# Fitting a nanobody to the helices of YxiS

The surface this nanobody covered on YxiS, a protein from Bacillaceae, was made of two helical stretches and an adjoining loop. Methionines, alanines and other nonpolar residues ran across it, interspersed with polar and mostly acidic side chains.

The target sequence, which may be one domain of the protein: MKDRVIENYQRDEEMMILIFAQWCVNHDLNPVDIYERAYPSQKNNEALKKAIDLTVSKEEADHIPNETLLAALSMFGNEELAFVVSEIKKKG

The starting nanobody, 122 residues long: QVQLVESGGGLVQAGGSLRLSCAASGRTANPDLTAWFRRAPGKEREFVAAIIDGIRMRYYTDSVKGRFTISRDHAKNTVSLQMNSLRPEDTAVYYCAADDGDSDTGDVSVSWGQGTRVTVSA

Predicted starting complex, target first:
């Protein structure tokens, strides 16, 4: 078990994007592909690129519950991405 | 539903310190994600800091770097925001928010507190 505390200093929306990116990594999903499904007109998202660079492997990461990601998205009003994430959650 | 109650606000001189607390009670007493937001007069609500237990991460907005510290007390089911080196620009109503999701529905739900006022005088 890895004992790690990560302090991140982020612009407001970047926290939500980091949680999303790490969730994708934990589920073997490509964050760029998933983000594009929610926002197909946004081709060059610098915040997403930065968030991806800050992720750790799923072996090093703690579990991110789906509800935690959805709550973060809701706090920032990011309903399109919440919908896409919930669709993935239901494919089972 | 989770109920959130903020406390610790007040009037303080610039350079001073305050410690805000967010106490959670109700159905989910230990939310994984708890965040602080603030609203200054005439401005939009802005993110201040967040703590996510599951991934042991703490996040801070740029303007509070090195001055504010977010922490969780699991025994008291509270999240605290230690605010040091306060500036007049930190004057705002501070709100805590936490995930209030139920694992059985997939519905997104966030609970917000009513806020605690912080005034920093010059």
């Amino acid at each position: 078990m890895k004992d790690r505390v990560i302090e991140n200093y982020q612009r407001d929306e970047e926290m939500m994007i980091l949680i999303f990116a790490q969730w994708c990594v934990n589920h073997d999903l490509n964050p760029v592909d998933i983000y594009e499904r929610a926002y197909p007109s946004q081709k060059n998202n610098e915040a997403l690129k930065k968030a991806i660079d800050l992720t750790v492997s799923k072996e090093e990461a703690d579990h991110i519950p789906n509800e935690t990601l959805l709550a973060a998205l809701s706090m920032f009003g990011n309903e399109e991405l919440a919908f896409v994430v919930s669709e993935i959650k239901k494919k089972g | 539903q989770v109920q959130l109650v903020e406390s610790g606000g007040g009037l303080v001189q610039a350079g001073g310190s305050l410690r805000l607390s967010c106490a959670a009670s109700g159905r989910t007493a230990n939310p994984d994600l708890t965040a602080w937001f603030r609203r200054a007069p005439g401005k939009e609500r802005e993110f201040v800091a967040a703590i996510i237990d599951g991934i042991r991460m703490r996040y801070y907005t740029d303007s509070v770097k090195g001055r504010f510290t977010i922490s969780r007390d699991h025994a008291k089911n509270t999240v605290s925001l230690q605010m040091n080196s306060l500036r007049p620009e930190d004057t705002a109503v501070y709100y805590c928010a936490a995930d209030d999701g139920d694992s059985d529905t997939g519905d997104v739900s966030v609970s917000w507190g009513q806020g605690t006022r912080v005034t920093v005088s010059a």

Every structure and binding outcome here came from computation rather than experiment. In each round, a script applied mutations to the working design, meaning the best so far, and the variant was compared with it. Residues are numbered sequentially along each chain, not by an antibody scheme, and all mutations are in the binder.

## The target's loop and the helix beside it

Round 1 tried G54V/G106D. Binder Gly54, in the CDR2 loop, grazed target Asp62 and His63, while Gly106 in CDR3 just reached target Lys89. Carrying this pair, the binder was predicted to bind about as before, and the working design stayed. Val54 rested on target Pro65 and Asp106 remained peripheral, but binder Ile55 lost its contact with target Ile64. Gain and loss may have cancelled.

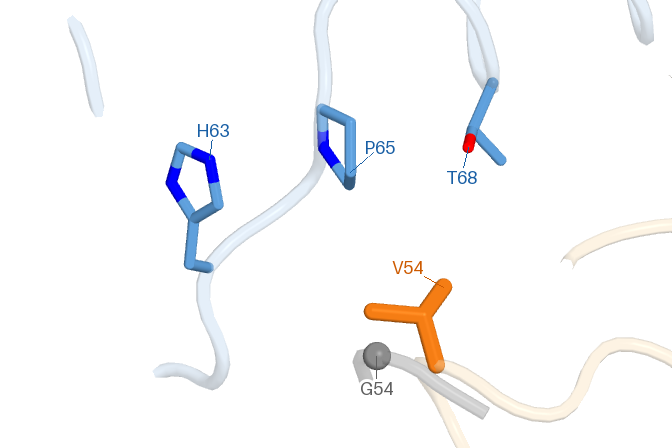
G54V beside target His63, Pro65 and Thr68, with the old side chain in gray, the new one in orange and target residues in blue. Here and below, any dashes link polar atoms that lie close in one sampled model; a bond that most other predictions lack is treated as absent in the text.

Round 2 made G101N/V108F in CDR3. Gly101 had no lasting partner, and Val108 lay against target Leu70 and Ser74. With these mutations, the binder was expected to hold the target about as avidly, and neither was kept. Asn101 reached target Glu67, while Phe108 retained Leu70 but gave up Ser74, perhaps another even trade.

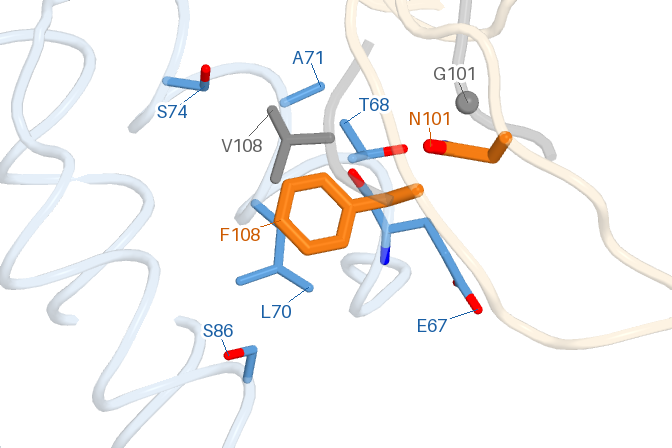
V108F and G101N with nearby target residues, including Glu67, Leu70, Ala71 and Ser74.

Round 3 combined D32W/S103G. Asp32, in CDR1, was hydrogen-bonded to target Thr68, and Ser103 in CDR3 brushed target Glu67. This variant was predicted to bind less tightly than the working design. It could not be placed reliably on the target, so its contacts are unknown. One plausible cost was the carboxylate, since tryptophan cannot accept a hydrogen bond from threonine as aspartate can.

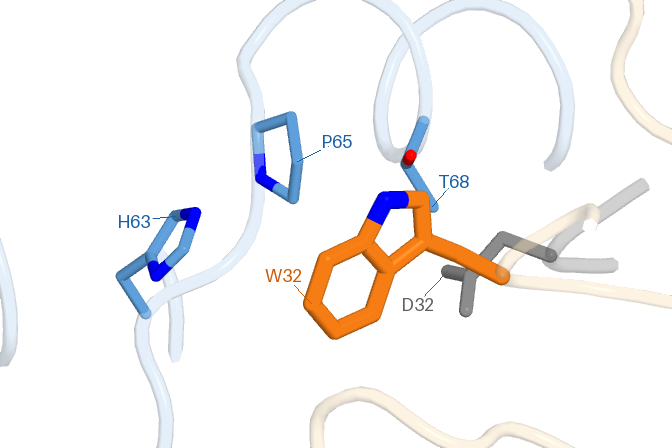
D32W near target His63, Pro65 and Thr68.

## Along the helix from Glu67 to Met75

Round 4 introduced S103R/V110L. Ser103 made only its glancing contact with target Glu67, whereas Val110, also in CDR3, sat on target Ala71 and Met75. The pair sharply lowered predicted affinity, and no dependable model of the complex emerged. Leucine may have been too long for the space against the helix, although the bulky arginine could also have contributed.

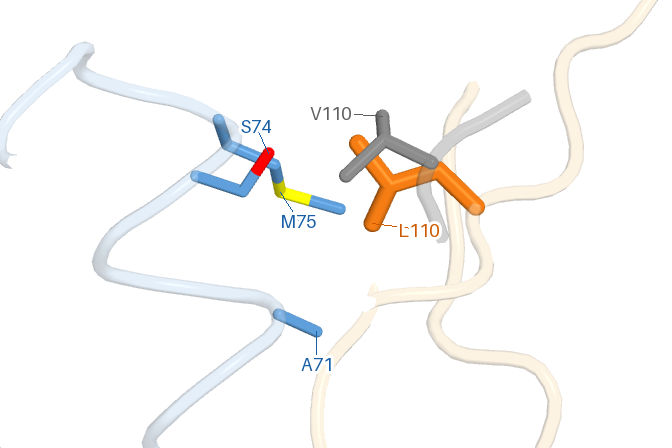
V110L facing target Ala71, Ser74 and Met75.

Round 5 tested R58F/V110L. Arg58, in CDR2, shared a backbone-to-backbone hydrogen bond with target Ile6, and Val110 again started from target Ala71 and Met75. The binder ended up far worse in computed binding, again without a trustworthy placement. Two large losses sharing V110L cast suspicion on the leucine, though neither tested it alone.

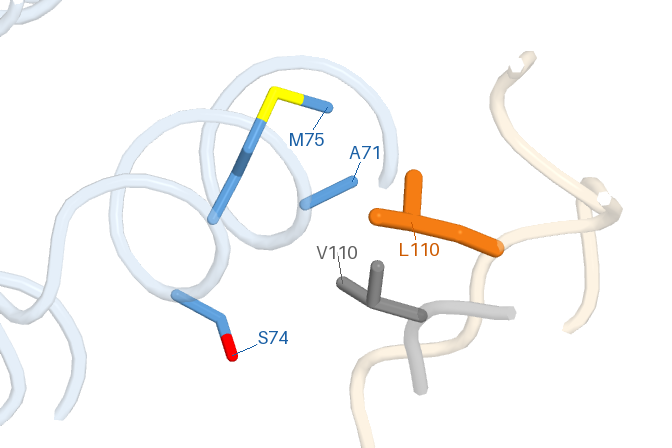
V110L in this variant, with target Ala71, Ser74 and Met75.

Round 6 brought D99E/G101V to CDR3. Asp99 leaned on target Ala71, and Gly101 had no consistent contact. So mutated, the binder was predicted to bind more readily, and it became the working design.

Glu99 formed a hydrogen bond to target Thr68, and Val101 settled against target Glu67. The unchanged binder Val108 also picked up target Glu67 and Ala71. Glutamate reaches one carbon farther than aspartate, and valine adds surface while restricting a backbone that glycine leaves flexible. Together they may have seated CDR3 more closely along the helix.

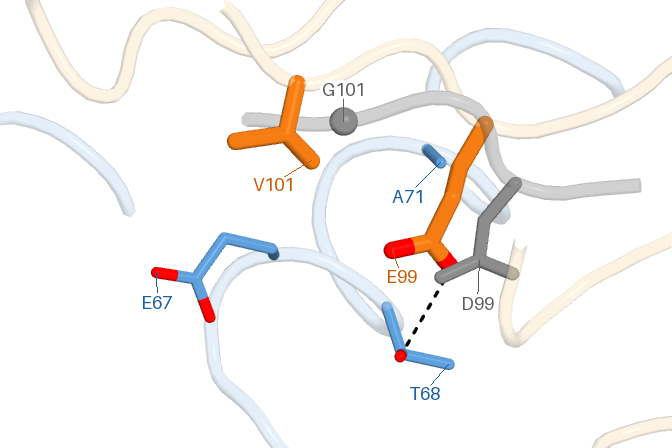
D99E and G101V alongside target Glu67, Thr68 and Ala71.

Round 7 applied L33T/V110I. Leu33, in CDR1, spanned target Ala71, Ala72 and Met75, and Val110 shared Ala71 and Met75. With this pair, the modelled binder held the target less avidly. Thr33 kept only Met75, while Ile110 added target Ser74. Binder Ala50 gained target Met15, but Glu99 lost its hydrogen bond to Thr68. The shorter, more polar threonine probably covered the alanines poorly, and the larger isoleucine may have nudged CDR3.

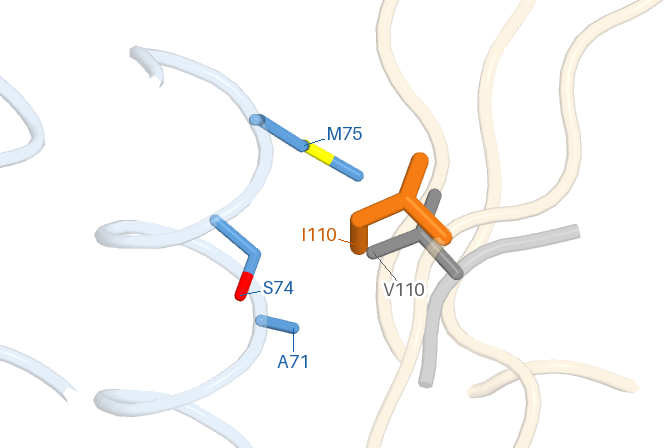
V110I against target Ala71, Ser74 and Met75.

## Around the two methionines

Round 8 made Y59L/V101I. In the working design, Tyr59 of CDR2 lay across target Met15 and Ile19 on the other helix, and Val101 touched target Glu67. The variant was expected to bind less tightly than that design. Ile101 preserved the Glu67 contact, but Leu59 reached only Met15. Leucine is hydrophobic, yet it may have lacked the reach and broad face of the aromatic ring.

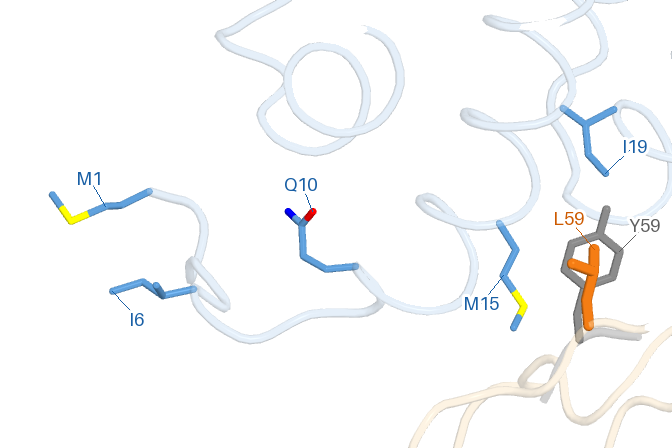
Y59L among target residues including Ile6, Gln10, Met15 and Ile19.

Round 9 paired R58K/V110A. Arg58 by now had no stable contact, while Val110 still rested on target Ala71 and Met75. These mutations cut computed affinity severely and left the binding arrangement uncertain. Lysine preserved the charge at a position outside the contacts, making alanine the likelier cause. Removing valine's two methyl groups could have left a gap against the helix.

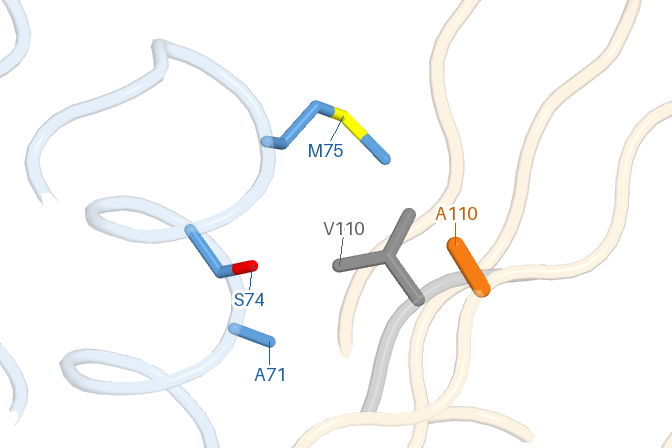
V110A opposite target Ala71, Ser74 and Met75.

Round 10 changed two CDR3 neighbours with A98I/E99V. Ala98 skimmed target Met75, and Glu99 was hydrogen-bonded to target Thr68. The binder came out far worse in the prediction, with no reliable complex to inspect. Valine's side chain cannot make that hydrogen bond, and two adjacent branched residues might have distorted the base of the loop.

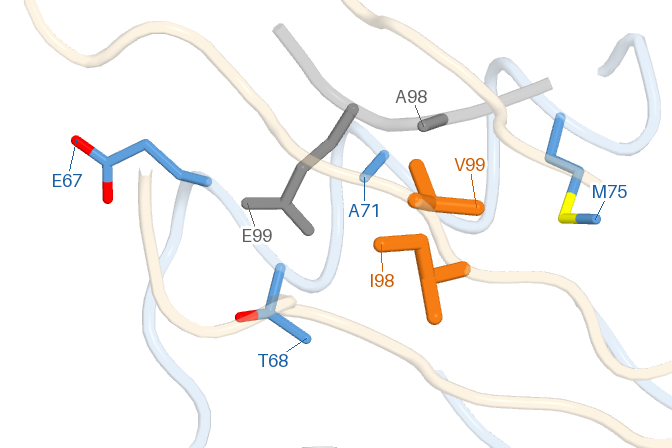
E99V and A98I near target Glu67, Thr68, Ala71 and Met75.

## Pro65 and the edges of the site

Round 11 tried T28G/G54S. Neither Thr28 in CDR1 nor Gly54 in CDR2 had a persistent target contact in the working design. Bearing both mutations, the binder was predicted to bind far more readily, and it became the working design, with D99E/G101V retained.

Ser54 nestled against target Pro65, and binder Glu99 gained contact with target Glu67. Gly28 stayed clear of the target. A small side chain at 54 may have filled space without disturbing its neighbours, while glycine at 28 could have let CDR1 relax. These modest contact changes do not fully explain so large a gain.

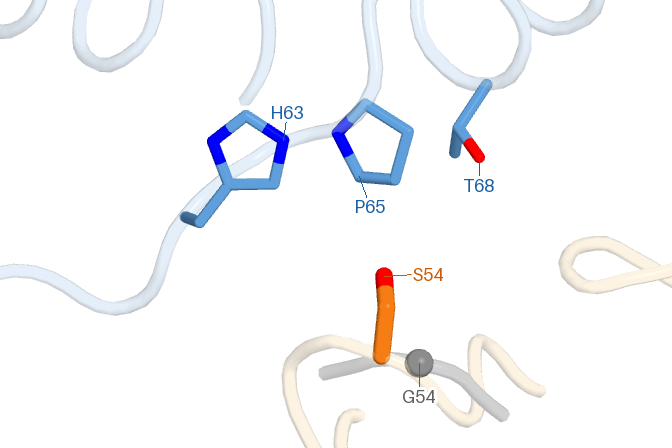
G54S beside target His63, Pro65 and Thr68.

Round 12 tested S54R/I55L. Ser54 touched target Pro65, and Ile55 lay against target Asp62 and Ile64. With these changes, the binder was expected to bind much less avidly. Arg54 only grazed Pro65, and Leu55 kept just Ile64. Farther away, binder Asp32 lost its hydrogen bond to target Thr68, and Glu99 came off target Glu67 and Ala71. A poor fit at the loop may have shifted the binder along the helix too.

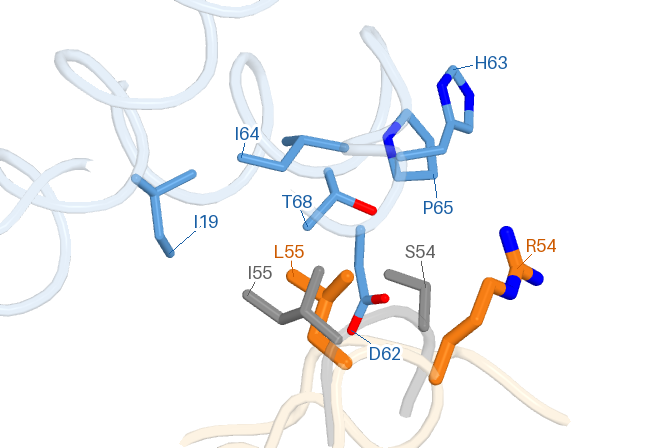
I55L and S54R with target residues including Asp62, His63, Ile64 and Pro65.

Round 13 introduced G28N/D107E. Neither Gly28 nor CDR3's Asp107 engaged the target steadily. The variant was modelled as binding about as tightly as the working design and was not adopted. The new side chains found no regular partners either. Position 28 apparently did not require glycine, which hints that Ser54 mattered in round 11, though removing Thr28 might also have helped.

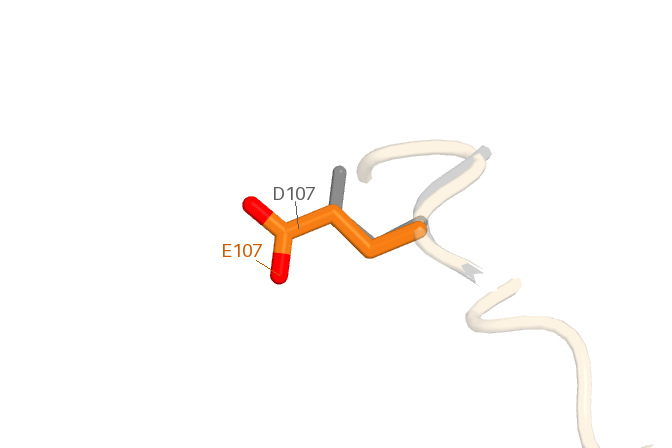
D107E, with no target residue close enough to be drawn.

## Across both helical faces

Round 14 combined L33D/I55L. Leu33 covered target Ala71, Ala72 and Met75, and Ile55 met target Asp62 and Ile64. The effect was a steep fall in predicted affinity, and the variant had no convincing position on the target. Burying a carboxylate on a nonpolar patch costs favorable interactions with water, so Asp33 was a likely burden, consistent with the earlier threonine result. However, I55L had also appeared in another large loss.

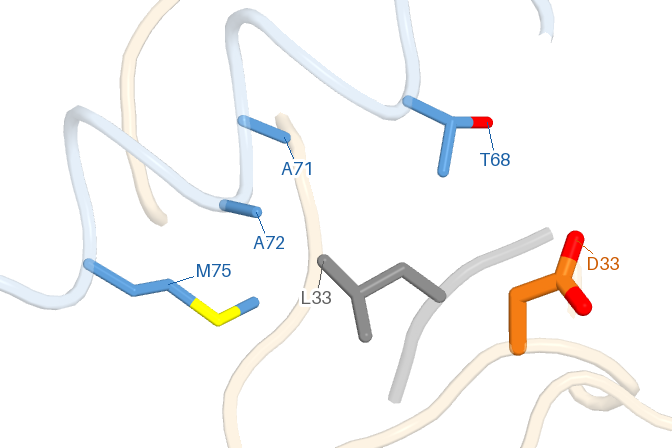
L33D, with the variant laid onto the earlier design's pose, near target Thr68, Ala71, Ala72 and Met75.

Round 15 made Y59N/V108L. Tyr59 now lay against target Glu14 and Met15 and was hydrogen-bonded to Glu14. Val108 touched target Glu67, Leu70 and Ala71. The binder ended up with much weaker computed binding.

Asn59 retained only Met15, and Leu108 lost Glu67. Binder Glu99 also slipped from target Glu67 and Ala71, and Val110 from target Ser74. Asparagine can form hydrogen bonds, but it was probably too short to replace tyrosine, and leucine may have altered how CDR3 sat.

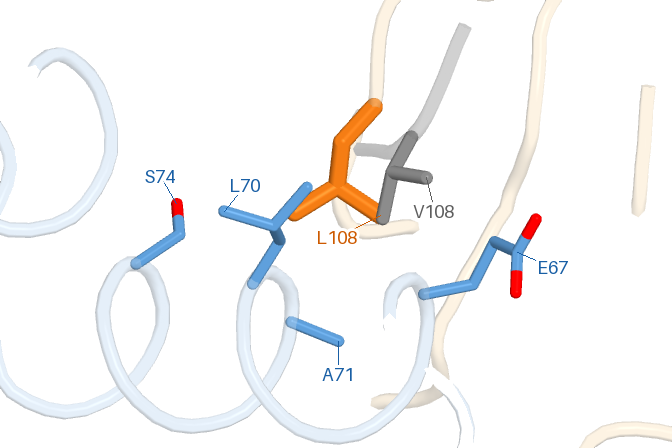
V108L beside target Glu67, Leu70, Ala71 and Ser74.

Round 16 applied S54F/Y59N, replacing the serine on target Pro65 and the tyrosine on target Glu14 and Met15. Carrying these, the binder was predicted to bind far less readily. Phe54 still met Pro65, while Asn59 again held only Met15. Binder Asp32 lost its bond to target Thr68, and Glu99 exchanged packing against Glu67 and Ala71 for packing against Thr68. The recurrence of Y59N pointed to the missing tyrosine, but the disruption also resembled round 12, so bulk at 54 may have contributed.

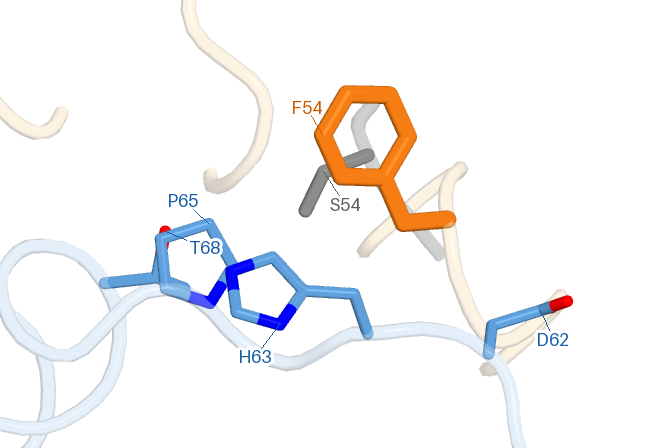
S54F near target Asp62, His63, Pro65 and Thr68.

Round 17 tried E99N/V110Q. Glu99 contacted target Glu67 and Ala71 and was hydrogen-bonded to Thr68, while Val110 sat on target Ala71, Ser74 and Met75. With the two amides, the binder was expected to bind far less avidly.

Asn99 kept only Ala71. Gln110 lost Ala71 but stayed on Ser74 and Met75, adding a hydrogen bond to the Ser74 backbone. Binder Glu46 also no longer sat close to the like-charged target Asp12. Neither apparent benefit was enough, perhaps because a long polar side chain fitted poorly where valine had been.

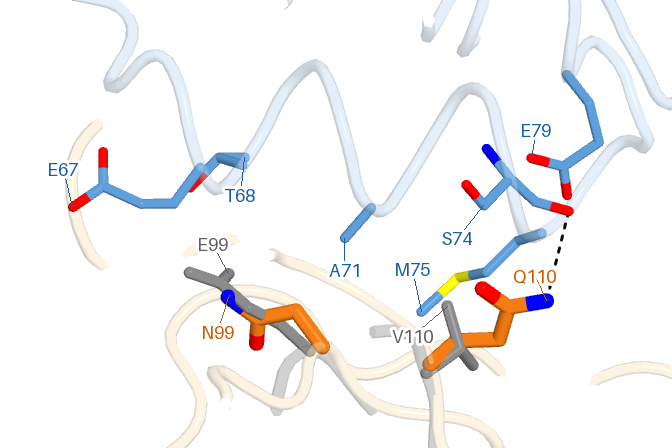
V110Q and E99N with target residues including Thr68, Ala71, Ser74 and Met75.

Round 18 swapped acids with D53E/E99D. Asp53, in CDR2, had no settled contact, and Glu99 engaged target Glu67, Thr68 and Ala71. The variant was predicted to bind about as tightly as the working design, which stayed in place.

Glu53 found no partner, Asp99 only brushed target Ala71 and Met75, and binder Val110 lost target Ser74. The contacts do not explain why the prediction held up. The result suggests that Glu99's hydrogen bond was dispensable and that Val101 may have mattered more in round 6, although no variant isolated it.

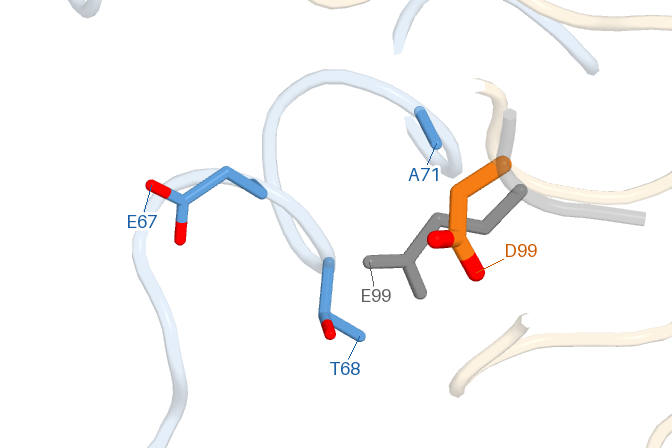
E99D next to target Glu67, Thr68 and Ala71.

## The whole interface

The best design overall was the round 11 variant, which carried T28G/G54S/D99E/G101V. It was predicted to bind far better than the start, and its interface was modelled with confidence.

Its sequence: QVQLVESGGGLVQAGGSLRLSCAASGRGANPDLTAWFRRAPGKEREFVAAIIDSIRMRYYTDSVKGRFTISRDHAKNTVSLQMNSLRPEDTAVYYCAAEDVDSDTGDVSVSWGQGTRVTVSA

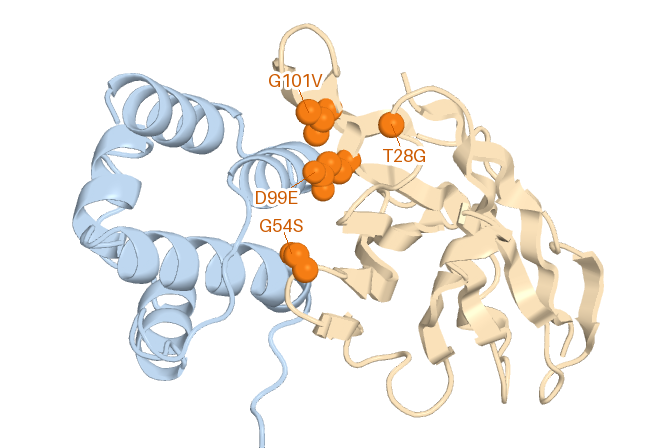
The whole final complex, with the target in pale blue, the binder in pale orange and side chains that differ from the start as orange spheres.

The predictions favor close nonpolar cover over target Ala71, Ala72, Met75 and Phe76. Binder Leu33, Ala97 and Val110 supplied it, along with framework Phe37 and Phe47. Leucine is favored at 33 and valine at 110. Every variant with a larger, smaller or more polar residue at 110 lost ground, though always alongside a second mutation. Farther along the helix, the favored design placed compact valines at 101 and 108 against target Glu67, an acid of either length at 99, and Asp32 within hydrogen-bonding reach of target Thr68.

On the other helix, the predictions favor binder Tyr59, whose ring and hydroxyl suit target Met15 and Glu14. At the target's loop, they favor a small serine at binder position 54 against Pro65, with isoleucine at 55. The final model also showed salt bridges from binder Arg56 to target Asp62 and from binder Asp62 to target Arg11, plus a hydrogen bond from binder Thr61 to target Asp12. Like Ala97 and the framework phenylalanines, these were never varied.

The predictions argue against polar residues at 33 or 110, resizing Val110, removing the ring at 59, dropping the acids at 32 or 99, and putting a large side chain at 54. Binder positions 28, 53, 106 and 107, off the main contact surface, appear more forgiving.